# Side-chain variation in a minibinder against a phage-like protein

The target was a phage-like protein from Gammaproteobacteria.

Target sequence: MQITISKNPLIAEKHPSEWVPHPDGGEYLIAGIDRPSFQYMQSDYQQKEQMIRSSGIPITDDFVHQSNIEYSSLIGKYLVLGWRDVPFTLEYSEKNAADLMAYGKTADDESYGMKLALWVTNQASIIQVRASQKKDAVLGKLSSSTTTQSDTQDSQSTKKSKGKRSA

Starting binder sequence: SRYLRYAFLKLFRDVVYGYQRVGDRGDEEATKIYETLLLIVVEFAKPAMVVIEELEDEEKEEERERRR

Predicted starting complex, target first:
Amino acid sequence: MQITISKNPLIAEKHPSEWVPHPDGGEYLIAGIDRPSFQYMQSDYQQKEQMIRSSGIPITDDFVHQSNIEYSSLIGKYLVLGWRDVPFTLEYSEKNAADLMAYGKTADDESYGMKLALWVTNQASIIQVRASQKKDAVLGKLSSSTTTQSDTQDSQSTKKSKGKRSA
Amino acid sequence: SRYLRYAFLKLFRDVVYGYQRVGDRGDEEATKIYETLLLIVVEFAKPAMVVIEELEDEEKEEERERRR
Repeated sequence: MQITISKNPLIAEKHPSEWVPHPDGGEYLIAGIDRPSFQYMQSDYQQKEQMIRSSGIPITDDFVHQSNIEYSSLIGKYLVLGWRDVPFTLEYSEKNAADLMAYGKTADDESYGMKLALWVTNQASIIQVRASQKKDAVLGKLSSSTTTQSDTQDSQSTKKSKGKRSA
Repeated sequence: SRYLRYAFLKLFRDVVYGYQRVGDRGDEEATKIYETLLLIVVEFAKPAMVVIEELEDEEKEEERERRR
């Protein structure tokens, strides 16, 4: 077994992202759903929601609406890394991406931002699972190759025999 | 109806959160189940959005008829 230490984490520099064309025009640079900053903020969001649910405060329709707006905002801020050739004049920024997902409207669709946020989470999920499957294929080849010897050559310190994502 | 979009976003949100939780625990078997579930929800989202938009178009058509 060979253990290595990497101080240059690939996740920070090489987290999966892809330019994805949208059916309504333009392209969006989308991160995989497991992006650490989104993952952290989603966990924070869920903790806050659980605290409110346990507080005994009635859950109103307005509360549900505001909760969905907030989540859409997180999708925009942390999963959309850029856009180009889009059918609007707003420049890309994290804040503008958050506002687009939370409050974006068209003349025909008052909740267009939420539809866009759904699309982004779809693409982010595909991107992440595809990257995870690639990683599993590489590790599977290494495990098959090392099953006759040792299975430590390319393993990071975070691998265990079970209880870990296959990413 | 715009409430259908809320319900669908909530479904995605819950699946993504579950995926994170099992990954944080290092539960490899559960992580593979959630990867499959994410892809199923993605594939369901396509026809679901078509149906949602058809229902919304019908609502607009009914509204225009009432205003006539």

All structures and binding outcomes described here were predicted by computation, and none was measured in an assay.

## The two helices and their connecting loop

The first variant carried R25->A in binder helix 1, where the arginine had no persistent contact with the target. Predicted affinity was essentially unchanged, and the starting design remained the incumbent, the best design so far. The alanine was equally detached, although binder M49 gained packing against target L118. The long, charged side chain appeared dispensable.

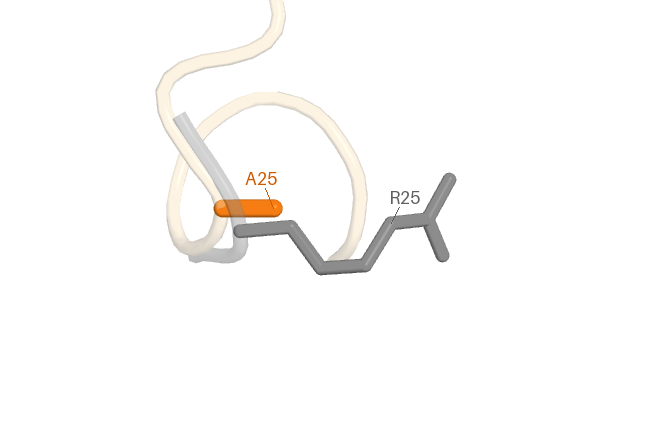
R25->A, with the old side chain in gray and the new in orange; target residues, blue in other close-ups, are too distant to be drawn. In every panel, a dashed line is a polar contact in that particular model; the description keeps to bonds found in a majority of the models.

In helix 2, L38->R replaced a leucine that rested against target S125. Predicted affinity fell sharply. The variant could not be placed reliably on the target, so its contacts were unknown. A plausible explanation was that a snug site offered neither room for arginine nor a partner for its charge.

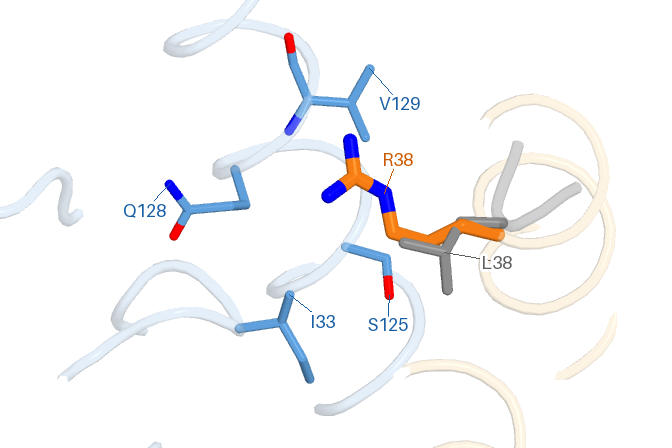
L38->R, superposed on the incumbent's pose, with target I33, S125, Q128 and V129.

Binder Q20, in helix 1, lay against target Q39 and hydrogen-bonded to its backbone. The mutation Q20->V brought a large fall in predicted affinity and left the binding geometry uncertain. Valine is shorter and has no side-chain hydrogen-bonding group, so it probably could not replace either contact.

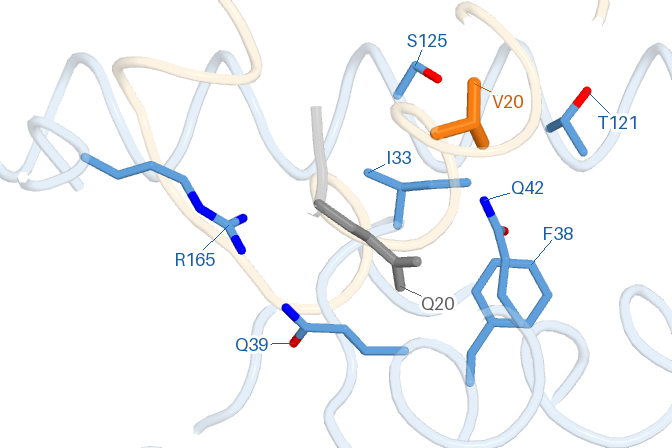
Q20->V, overlaid on the incumbent's pose, with target residues including I33, F38, Q39 and Q42.

G26->E added an acidic side chain to the binder's loop, where glycine made no lasting target contact. Predicted affinity held about level, and the mutation was not retained. The glutamate found no steady partner, while binder Q20 gained a hydrogen bond to the backbone of target I33 and binder V16 lost its packing on target Q42. The loop apparently did not require glycine.

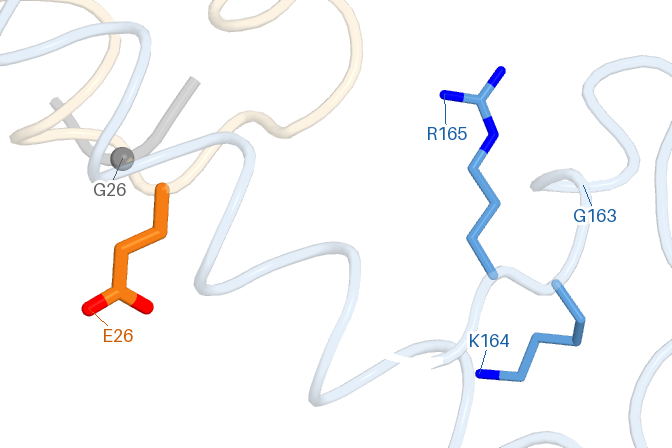
G26->E, with target G163, K164 and R165.

The next variant, F12->K, altered a helix 1 phenylalanine that lay against target L118, T121 and N122. Predicted affinity fell, and no dependable model of the complex emerged. Lysine may have paid a penalty for shedding water from its charge beside the nonpolar target L118.

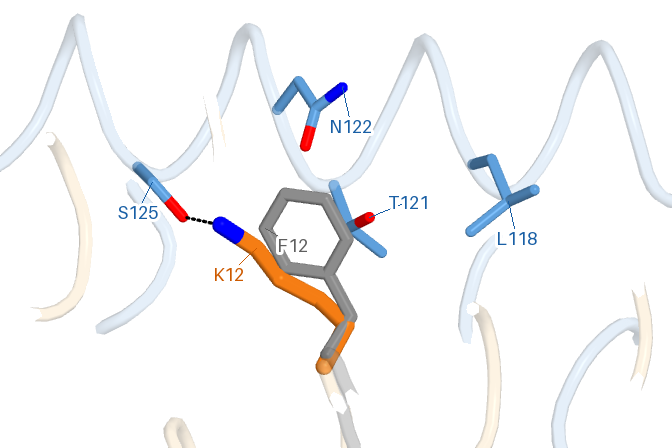
F12->K, with target L118, T121, N122 and S125.

Further along helix 1, Y19->D exchanged a tyrosine that covered target I33 and D34 for aspartate. The result was a steep fall in predicted affinity, with no well-defined bound position. The mutation presumably removed the ring's broad packing surface while bringing a negative charge near target D34.

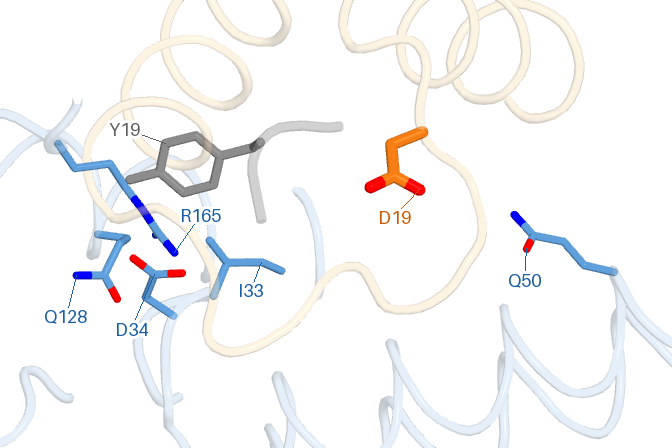
Y19->D, superposed on the incumbent's pose, with target residues including I33, D34 and Q128.

G26->Y placed an aromatic ring at the loop glycine, which had no stable partner on the target. Predicted affinity fell, and the binder's placement became uncertain. No lost glycine contact could explain this. Since glutamate had been tolerated, the bulky ring may have disturbed the loop or crowded the target.

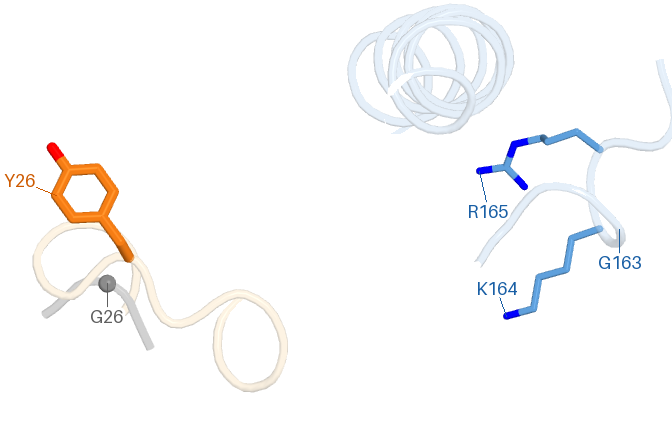
G26->Y, with target G163, K164 and R165.

## Around target Y71, L118 and N122

L9->V shortened a helix 1 leucine that packed against target Y71. Predicted affinity scarcely moved, leaving the starting design as the incumbent. The valine only grazed target N68. Binder Q20 gained a hydrogen bond to the target I33 backbone and binder M49 met target L118, while binder R5 lost its salt bridge to target D109 and binder R13 was no longer near the like-charged target R53. These gains and losses may have cancelled out.

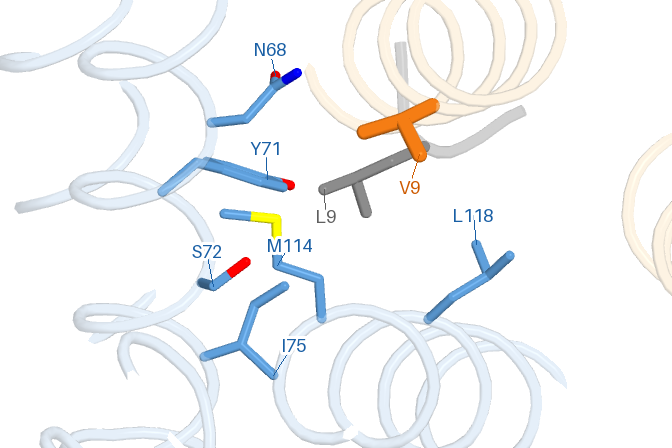
L9->V, with target residues including N68, Y71, M114 and L118.

F12->Q substituted a neutral amide for the ring that contacted target L118, T121 and N122. Predicted affinity rose markedly, and this variant became the incumbent. Glutamine preserved the packing on target L118 and T121 and added hydrogen bonds to N122 and the L118 backbone. Elsewhere, binder L9, Y17 and Q20 gained contacts with target N68, S43 and I33, respectively, and binder V16 lost touch with target Q42. Read alongside the lysine variant, this suggested a site suited to an uncharged side chain that could both pack and satisfy polar groups.

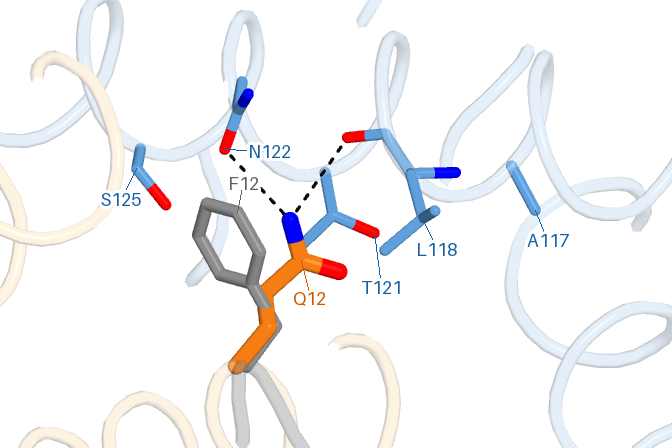
F12->Q, with target A117, L118, T121, N122 and S125.

On that background, A45->S added a hydroxyl to a helix 2 alanine that only brushed target N122. Predicted affinity rose, making the double mutant the incumbent. The serine hydrogen-bonded to target N122, and binder L39 gained packing against target I126. The benefit probably came from turning a marginal contact into a polar bond with little added bulk, so that both helices engaged the same asparagine.

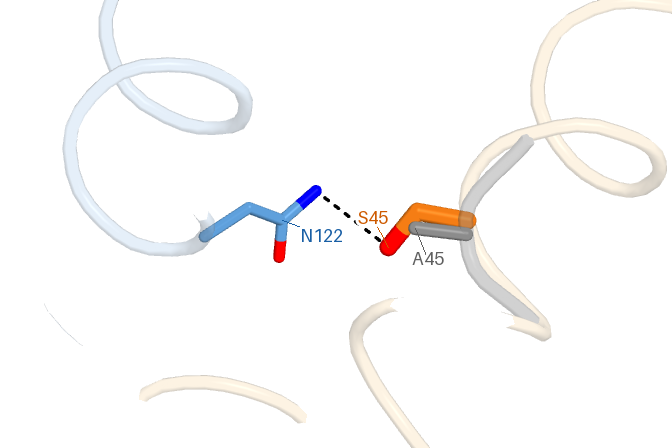
A45->S, with target N122.

## The target surfaces at Q39–Q46 and I126–V129

Binder Y17 spread from helix 1 across target Q42, S43 and Q46. With Y17->K, predicted affinity fell far below that of the incumbent. Lysine retained only the Q46 contact. Binder R5 and Q12 also lost their hydrogen bonds to the backbones of target S111 and L118, although binder M49 gained packing on the latter. A narrow, flexible chain seemed unable to cover this surface as the ring had.

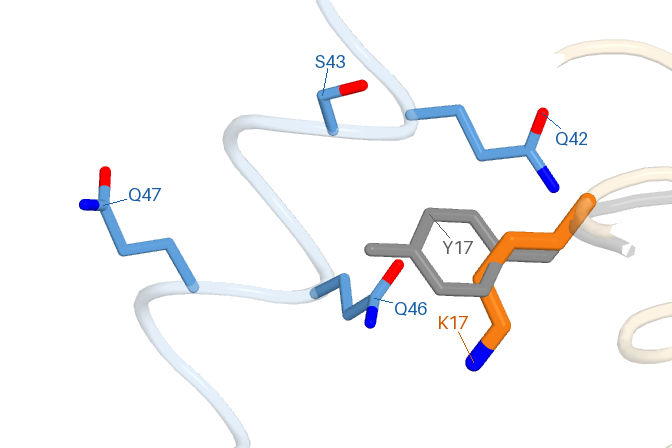
Y17->K, with target Q42, S43, Q46 and Q47.

L39->P introduced proline into helix 2 in place of a leucine nestled against target I126 and V129. A large fall in predicted affinity followed, and the complex could not be modelled with confidence. Proline lacks the backbone amide hydrogen that a helix relies on, so it probably distorted the helix as well as reducing hydrophobic packing.

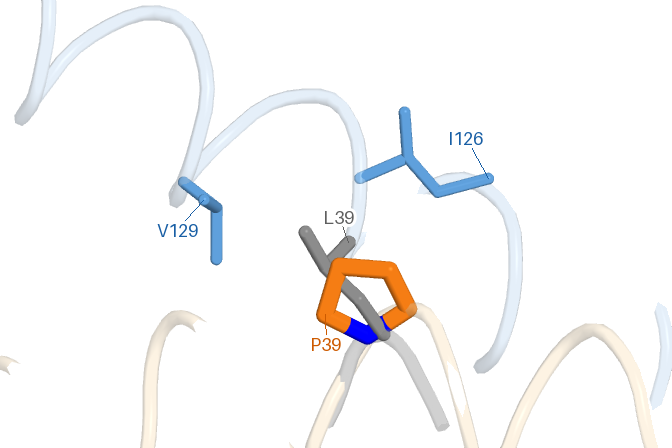
L39->P, with target I126 and V129.

Near the end of helix 1, D24->P replaced an aspartate that, in the incumbent, made only glancing contact with target Q39. Predicted affinity fell. Proline touched that glutamine just as lightly, and binder Q20 gained a backbone hydrogen bond with it, so the contacts did not explain the decline. Strain in the helix's last turn was one possibility.

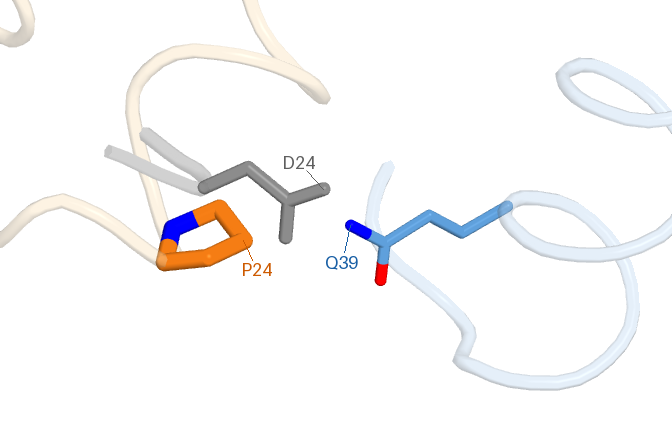
D24->P, with target Q39.

## The flanks at target K115 and S132

R5->L changed an arginine early in helix 1 that formed a salt bridge with target D109, packed against target S111 and hydrogen-bonded to the S111 backbone. Predicted affinity rose, and the mutation joined F12->Q and A45->S in the incumbent. Leucine lay against target K115, which also gained a salt bridge with binder E56. Binder R13 added a backbone hydrogen bond with target Q46, whereas binder L9 and Y17 lost packing on target Y71 and Q42, respectively. Nonpolar contact along the lysine's stem, with an acid at its tip, may have outweighed the arginine's polar bonds.

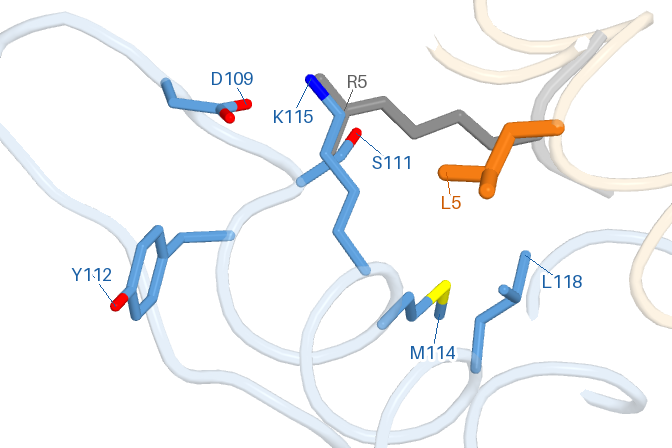
R5->L, with target residues including D109, S111, M114 and K115.

E35->Q neutralized a helix 2 glutamate that leaned on target V129 and hydrogen-bonded to target S132. There was no appreciable change in predicted affinity, and the incumbent stood. Glutamine kept the packing but not the hydrogen bond, and the salt bridge between binder K32 and target D136 also disappeared. Those polar links seemed to contribute little, perhaps because water competed for them.

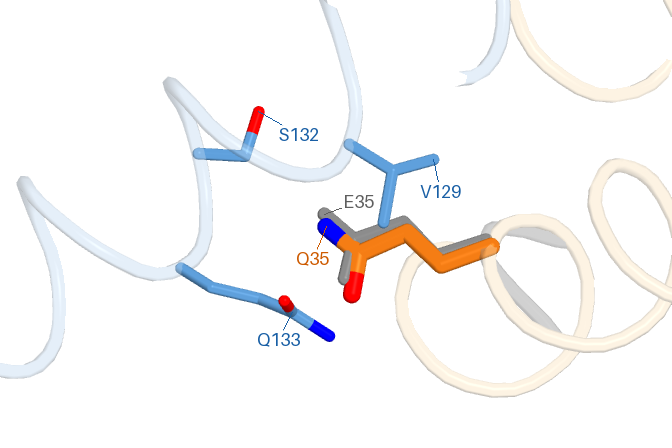
E35->Q, with target V129, S132 and Q133.

M49->V put a short, branched residue in place of a helix 2 methionine that reached target K115. Relative to the incumbent, predicted affinity fell. Valine lost that contact and merely skimmed target L118. New packing between binder L9 and target Y71, and a hydrogen bond between binder D14 and target Q46, did not compensate. Methionine's reach probably mattered, as may its greater tendency to form helices.

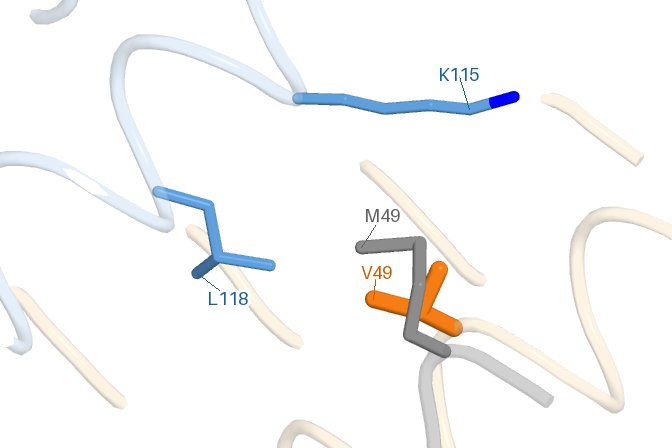
M49->V, with target K115 and L118.

## The interface as a whole

The best design combined F12->Q, A45->S and R5->L. Its predicted affinity was far above that of the starting design, and its interface was modelled with confidence.

Final binder sequence: SRYLLYAFLKLQRDVVYGYQRVGDRGDEEATKIYETLLLIVVEFSKPAMVVIEELEDEEKEEERERRR

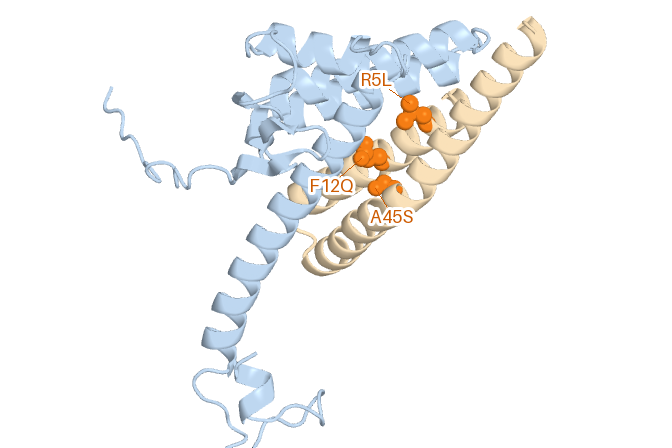
The final complex, with the target in pale blue, the binder in pale orange and the side chains that differ from the start as orange spheres.

The predictions favored a binder that met target L118, T121 and N122 with neutral hydrogen-bonding side chains: glutamine at position 12 and serine at 45. Around target K115, they favored nonpolar residues with enough reach, leucine at 5 and methionine at 49, accompanied by a salt bridge from binder E56. Helix 1 was best served by tyrosines at 17 and 19, facing target S43 and Q46 and target I33 and D34, respectively, and by glutamine at 20 against target Q39. On helix 2, leucines at 38 and 39 suited target S125, I126 and V129.

The same predictions argued against the charged replacements tried at binder positions 12, 17, 19 and 38, valine at 20 or 49, proline at 24 or 39, and a bulky ring at 26. They left some latitude for valine at 9, alanine at 25, glutamate at 26 and glutamine at 35, each tested singly. Overall, they favored intact helices and broad packing surfaces, with uncharged polar groups placed where the target offered hydrogen-bond partners.